Interviewer: How does a nanobody grip a surface where acidic side chains lie among aromatic and aliphatic ones? That is the problem at this site on a CdiI immunity protein domain-containing protein from Burkholderiaceae.

The target is: MHPNESALNSPSEKEAGLNSDNLPWIHSFETYVDFISYVLLSAPDDFPYEDFLRDDQQMNLDKAFDELRNGLVFVETRVKGAEILSRLKSLLDDSFLAYQEGNESTAAHLLQDFEAAVLRASR

The starting nanobody is: QVKLEESGGGLVQAGGSLRLSCAASGRTSGISNMGWFRQTPGKERELVAAINGSGSSAHYADSVKGRFTISRDNAKSTVYLQMNSLKPEDTAVYYCAATDDSTRRAYWGPGTQVTVSS

This is the structural model for those sequences.
């Protein structure tokens, strides 16, 4: 009999490449959508403190929107045209500016429009 | 991981009130922000209200400001939505959501129906 020893191939936490610029939580369309909702519940200034991160790695509004922009790579495989992707980027930019200006209701509305457009792309 | 369960939905006359509850169970020590979304058939979910981990900061959709109040009881791992002056346009399935500190996920309950008759 030939048993398979899969446990010997588990990587360490160090090998996972965990740093603030390459967080592993957003690695698919599904985790990207989960993150949009996380931002909606947290923006502009109620992002949860994460015990395992340094203070300079803590999530904030600027980093959250950087993650949203960078995560568009997971949406690009589903959109049917550069025009849709351009509109998605504009919605993110407008939402971010509105949060920065203290227009929280407008900002949340724009981010919800963004979420709806992302979810429509999955269909 | 985290399980969310809404209650308190039902049928109510326009102008009436309801109070929704959402109890969190499982790995609740990592829950921070909580909130309510709603969805009508054929439309995308919309954020109704959100409250931070301590309960010190709350946000509301413009359509519910002055009528709805979000609150939480951290000893019970529960968030509430007090809905006053209800309108037929508030008819929706209401979903509870929560953030987890360590996973950057928003977890969702199965939803509770609110129906406001004219």
């Amino acid at each position: 009999m030939h048993p398979n020893e899969s446990a010997l191939n588990s990587p360490s936490e160090k090998e996972a490449g965990l740093n603030s610029d390459n967080l592993p939580w957003i690695h698919s369309f599904e985790t990207y959508v989960d993150f949009i909702s996380y931002v909606l519940l947290s923006a502009p200034d109620d992002f949860p403190y994460e015990d395992f991160l340094r203070d300079d790695q803590q999530m904030n509004l600027d980093k959250a929107f950087d993650e949203l922009r960078n995560g568009l790579v997971f949406v690009e495989t589903r959109v049917k045209g550069a025009e849709i992707l351009s509109r998605l980027k504009s919605l993110l930019d407008d939402s971010f500016l509105a949060y920065q200006e203290g227009n929280e209701s407008t900002a949340a509305h724009l981010l919800q429009d963004f979420e709806a457009a992302v979810l429509r792309a999955s269909r | 991981q985290v399980k969310l369960e809404e209650s308190g939905g039902g049928l109510v006359q326009a102008g009436g009130s309801l109070r929704l509850s959402c109890a969190a169970s499982g790995r609740t020590s990592g829950i921070s922000n909580m909130g309510w979304f709603r969805q009508t058939p054929g439309k995308e979910r919309e954020l109704v209200a959100a409250i931070n981990g301590s309960g010190s900061s709350a946000h509301y959709a413009d359509s519910v400001k002055g009528r709805f109040t979000i609150s939480r009881d951290n000893a019970k791992s529960t968030v509430y939505l007090q809905m006053n002056s209800l309108k037929p346009e508030d008819t929706a399935v209401y979903y509870c959501a929560a953030t987890d500190d360590s996973t950057r996920r928003a977890y969702w309950g199965p939803g509770t129906q609110v129906t406001v008759s004219s």

Designer: It has to cover the greasy patches while offering partners to the polar groups. The structures and effects I describe are model predictions, plausible but untested. Numbering runs sequentially along each chain, with no antibody scheme.

Interviewer: What about tyrosine in place of Ser102, a CDR3 residue that grazes the target's Phe52?

Designer: That design is expected to be a stronger binder and becomes the running best. Tyrosine rests against Phe52, probably burying surface that serine cannot reach.

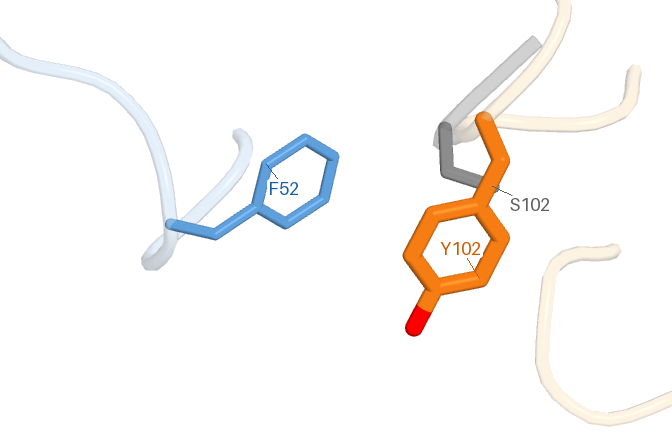
Tyrosine in place of Ser102 beside the target's Phe52, with old side chains gray, new ones orange and target residues blue. Dashes in these pictures mark polar contacts in a single prediction; the text follows the consensus of the predictions, so the two can differ.

Interviewer: And aspartate in place of Asn33? In CDR1, it hydrogen bonds to the target's Ser42 and the backbone of Leu41 and Asp46.

Designer: We expect a much weaker binder. Only the Ser42 bond survives. Aspartate lacks the amide's hydrogen bond donor and brings negative charge near Asp46, both likely costs.

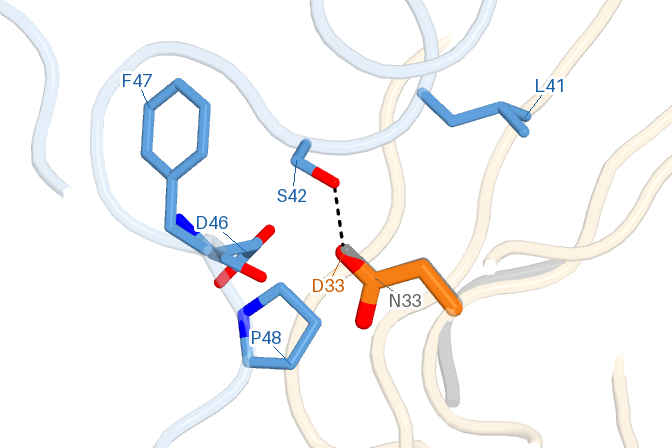
Aspartate in place of Asn33, with the target's Leu41, Ser42 and Asp46.

Interviewer: Suppose threonine goes in place of Asn33, with tryptophan in place of Asp100, which skims the target's Tyr38, and glycine in place of Tyr102.

Designer: The expected result is a much weaker binder. Threonine keeps only part of the hydrogen bonding, tryptophan finds no lasting partner, and glycine gives up Phe52, though its backbone bonds to the target's Glu50. The blame cannot be divided.

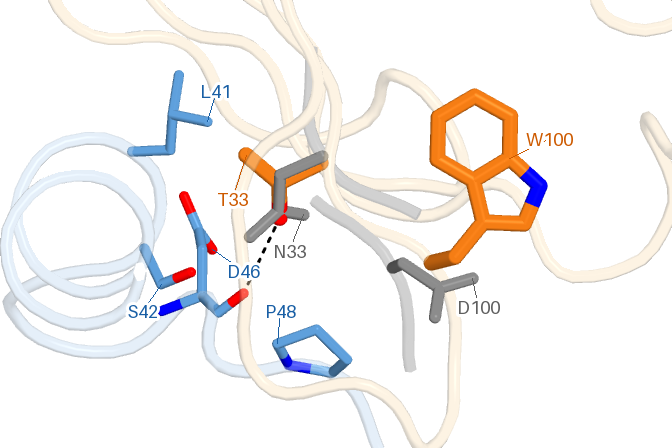
Threonine in place of Asn33 and tryptophan in place of Asp100, with the target's Leu41, Ser42 and Asp46.

Interviewer: Within CDR3, take isoleucine in place of Tyr102, asparagine in place of Arg104 and serine in place of Arg105. Arg104 lies against the target's Trp25, Tyr38 and Met59, while Arg105 pairs with its Asp34.

Designer: This is expected to be a weaker binder. Asparagine still meets Trp25 and Tyr38, but isoleucine leaves Phe52 and serine reduces the salt bridge to a hydrogen bond. Either loss could matter.

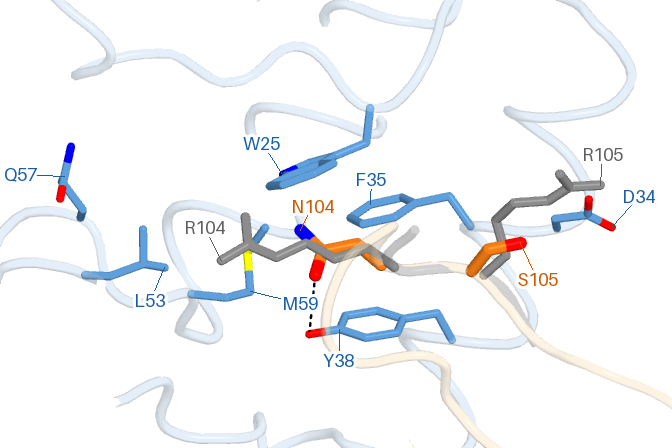
Asparagine in place of Arg104 and serine in place of Arg105, with the target's Trp25, Asp34 and Tyr38.

Interviewer: How about isoleucine in place of Gly35, tryptophan in place of Thr103 and valine in place of Arg104? Gly35, in CDR1, just brushes the target's Leu41, as Thr103 does its Trp25.

Designer: A much weaker binder is expected. The model finds no reliable arrangement, so contacts cannot explain it.

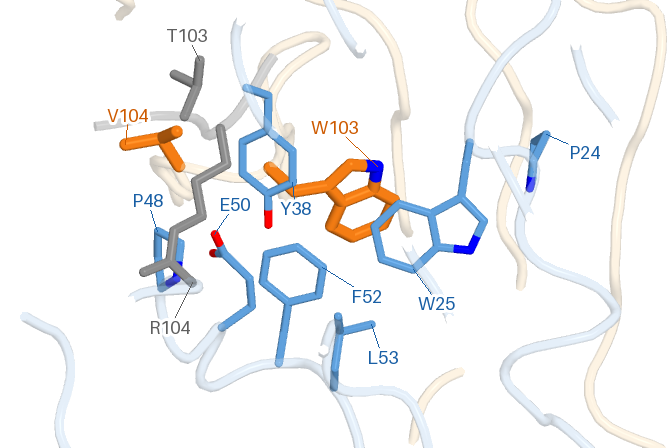
Valine in place of Arg104 and tryptophan in place of Thr103, with the target's Trp25, Tyr38 and Phe52.

Interviewer: What of methionine in place of the hydrogen bonding Asn33?

Designer: It is expected to be a much weaker binder. Methionine touches the target's Leu41, Ser42 and Asp46 without hydrogen bonding. Like aspartate, it suggests that the amide matters here.

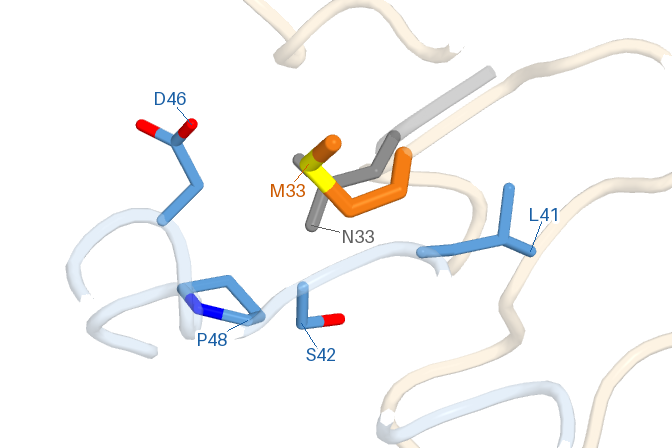
Methionine in place of Asn33, with the target's Leu41, Ser42 and Asp46.

Interviewer: And valine in place of Arg104 alone, where arginine also bonds to the backbone of the target's Gln57?

Designer: Expect a weaker binder. Valine meets the target's Phe35 and Tyr38 but misses Trp25, Met59 and Gln57, probably for lack of length and a polar tip.

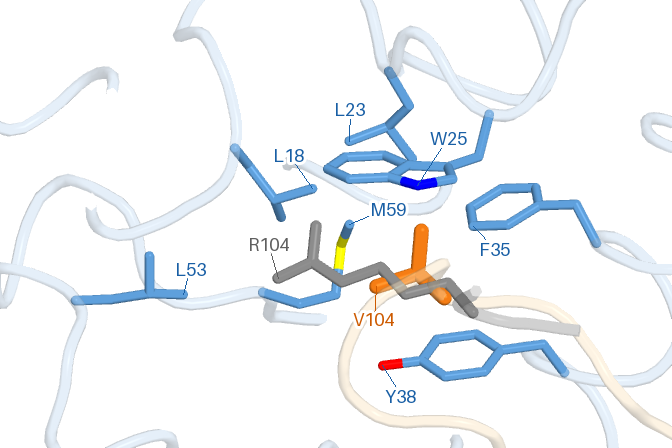
Valine in place of Arg104, with the target's Trp25, Phe35, Tyr38 and Met59.

Interviewer: Consider tyrosine in place of Ser32, tryptophan in place of His59 and threonine in place of Arg105. Ser32, in CDR1, touches the target's Pro48; His59, in CDR2, bonds to its Asp46 and Glu104; Arg105 pairs with its Asp34.

Designer: Together they are expected to make a much weaker binder. Tyrosine stays on Pro48 and tryptophan meets the target's Ala108, but the histidine's bonds and the salt bridge vanish. Losing partners for those acids may be the cost.

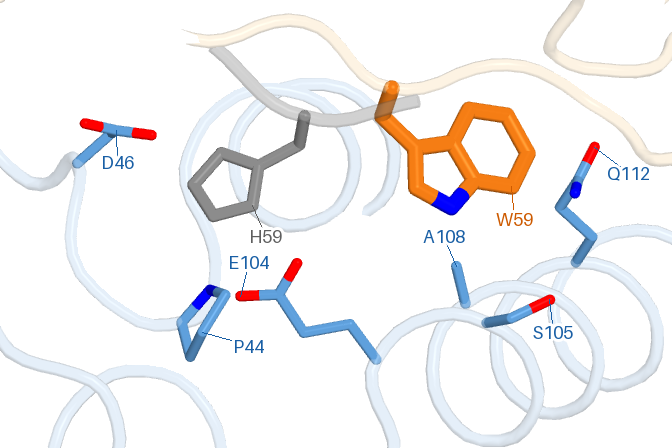
Tryptophan in place of His59, with the target's Asp46, Glu104 and Ala108.

Interviewer: What does glutamate do in place of Asp100, at the edge of the target's Tyr38?

Designer: It gives what is expected to be a stronger binder, our new running best. Glutamate has no persistent target contact, but the binder's Tyr102 and Arg104 gain hydrogen bonds to Glu50 and Tyr38, respectively, while some bonds elsewhere disappear. The effect may be indirect, through loop shape.

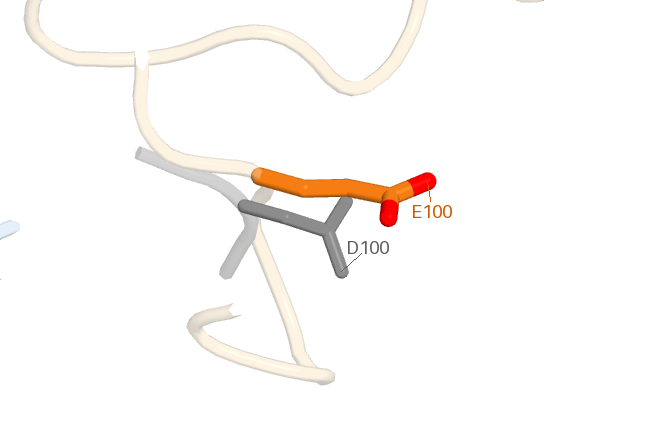
Glutamate in place of Asp100, with no target residue near enough to draw.

Interviewer: And tryptophan in place of Thr99, which sits in CDR3 against the target's Tyr38 and Leu41?

Designer: That is expected to be a much weaker binder, with no dependable placement. Perhaps this version of the loop cannot accommodate the ring.

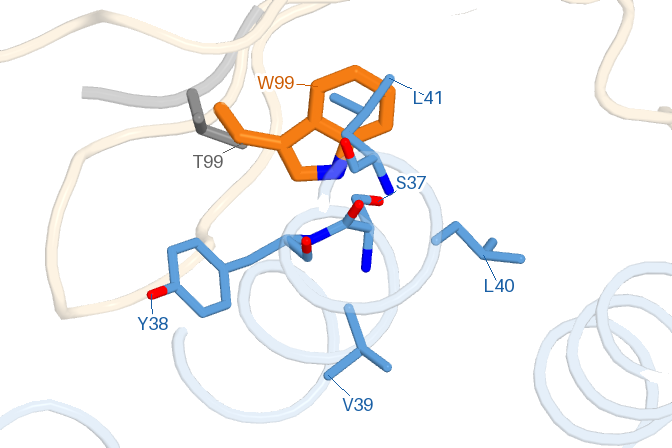
Tryptophan in place of Thr99, laid onto the earlier pose beside the target's Tyr38 and Leu41.

Interviewer: Suppose tryptophan in place of Thr99 comes with glycine in place of Asp101 and proline in place of Tyr102. Asp101 is near the target's like-charged Glu50; Tyr102 touches its Phe52 and bonds to Trp25, Glu50 and Asp51.

Designer: Again we expect a much weaker binder. The complex is too uncertain to show why.

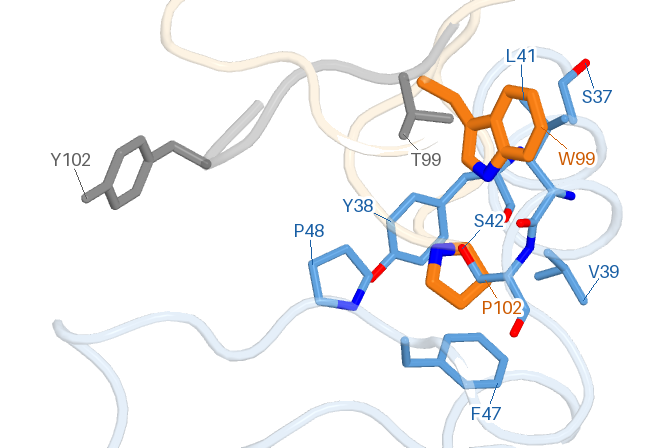
Proline in place of Tyr102 and tryptophan in place of Thr99, laid onto the earlier pose with the target's Tyr38, Leu41 and Pro48.

Interviewer: What about proline in place of Tyr102 by itself?

Designer: It is expected to be about as strong a binder, and the running best keeps tyrosine. Proline retains the Phe52 contact and the backbone bond to Trp25, so the bonds to Glu50 and Asp51 seem dispensable.

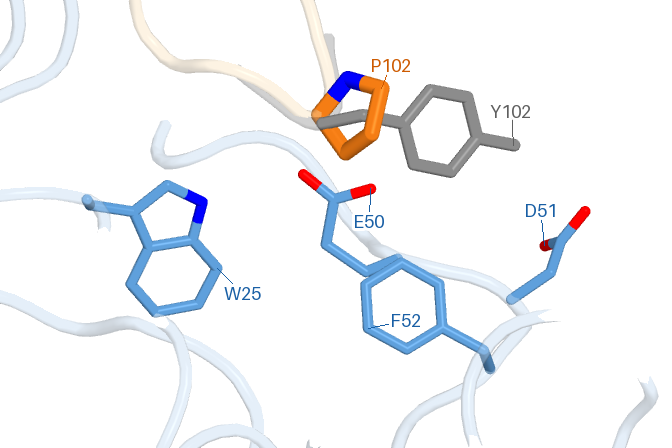
Proline in place of Tyr102, with the target's Trp25, Glu50, Asp51 and Phe52.

Interviewer: And leucine in place of Asn52, which lies in CDR2 against the target's Asp46?

Designer: The expectation is a much weaker binder, without a trustworthy pose. A greasy side chain may be a poor neighbor for that carboxylate.

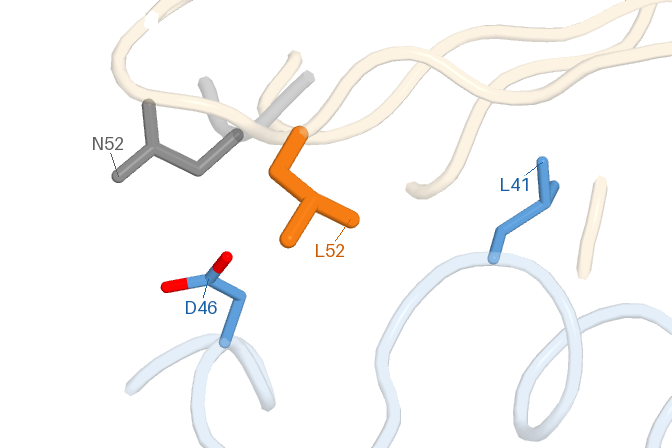
Leucine in place of Asn52, with the target's Leu41 and Asp46.

Interviewer: Take tryptophan in place of Thr99, aspartate in place of Glu100, which has no firm partner, and glycine in place of Asp101, near the target's Glu50.

Designer: This design is expected to be a stronger binder and becomes the running best. Tryptophan spreads across the target's Trp25, Asp34 and Tyr38, aspartate remains unengaged, and glycine removes a charge near Glu50. Since tryptophan fares badly in the other loops, it probably depends on its neighbors, and no single change earns the credit.

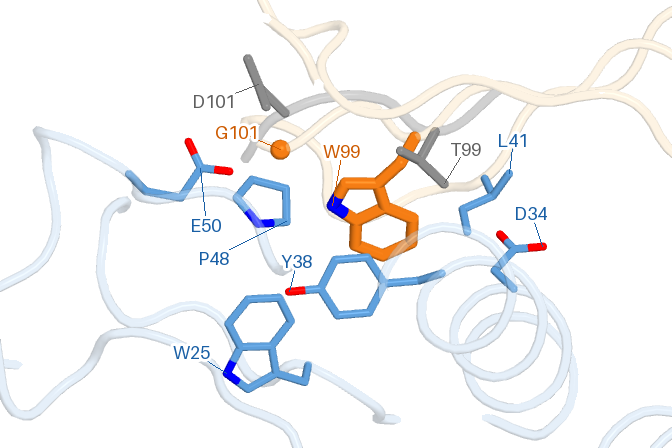
Tryptophan in place of Thr99 and glycine in place of Asp101, with the target's Trp25, Asp34, Tyr38 and Glu50.

Interviewer: What about methionine in place of Gly35, lysine in place of Arg105 and serine in place of Ala106? Gly35 borders the target's Leu41, Arg105 pairs with its Glu30 and Asp34, and Ala106 touches Asp34 and bonds to it through the backbone.

Designer: A much weaker binder is expected, with no settled pose. Both designs that enlarge Gly35 fare this way, hinting at crowding, but neither isolates it.

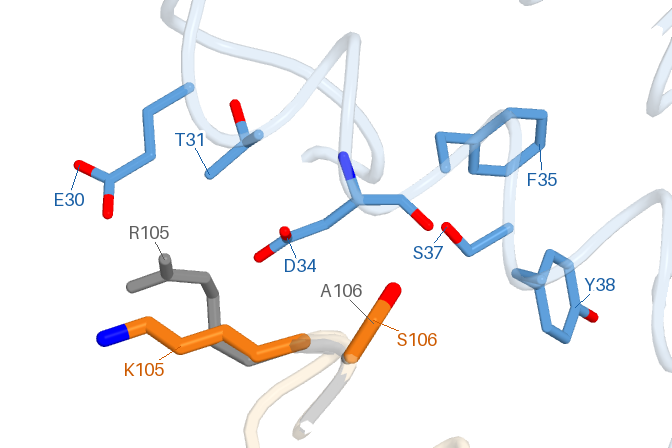
Serine in place of Ala106 and lysine in place of Arg105, laid onto the earlier pose with the target's Glu30 and Asp34.

Interviewer: Which design is best overall?

Designer: The one carrying Trp99, Gly101 and Tyr102, with Asp100 restored. It is expected to be a much stronger binder than the start, and its interface is confidently predicted.

Its sequence is: QVKLEESGGGLVQAGGSLRLSCAASGRTSGISNMGWFRQTPGKERELVAAINGSGSSAHYADSVKGRFTISRDNAKSTVYLQMNSLKPEDTAVYYCAAWDGYTRRAYWGPGTQVTVSS

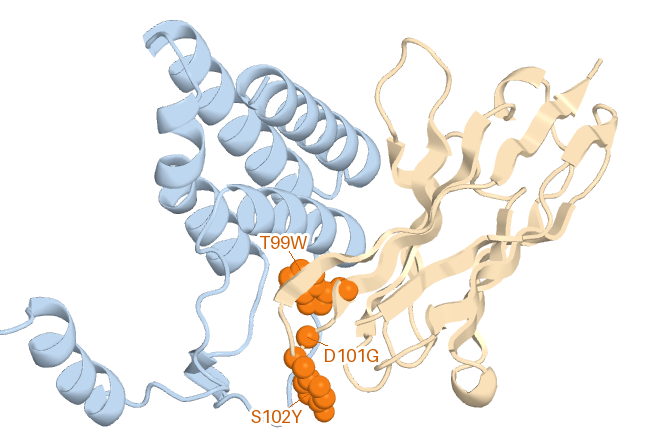
The final complex, with the target pale blue, the binder pale orange and side chains that differ from the start as orange spheres.

Interviewer: So what does this target want?

Designer: The predictions favor an amide at binder position 33, bonding to the target's Ser42 and nearby backbone, and polar Asn52 beside its Asp46. In CDR3, they favor a ring at 102 against Phe52, long Arg104 beside Trp25, and Trp99 over Trp25 and Tyr38 when Asp100, Gly101 and Tyr102 accompany it. Arg105 pairs with the target's Glu30 and Asp34, and framework Phe37 covers its Leu40 and Leu41, though neither is tested alone. The predictions argue against an acid at 33, greasy side chains at 33 or 52, valine at 104 and, more tentatively, bulk at 35.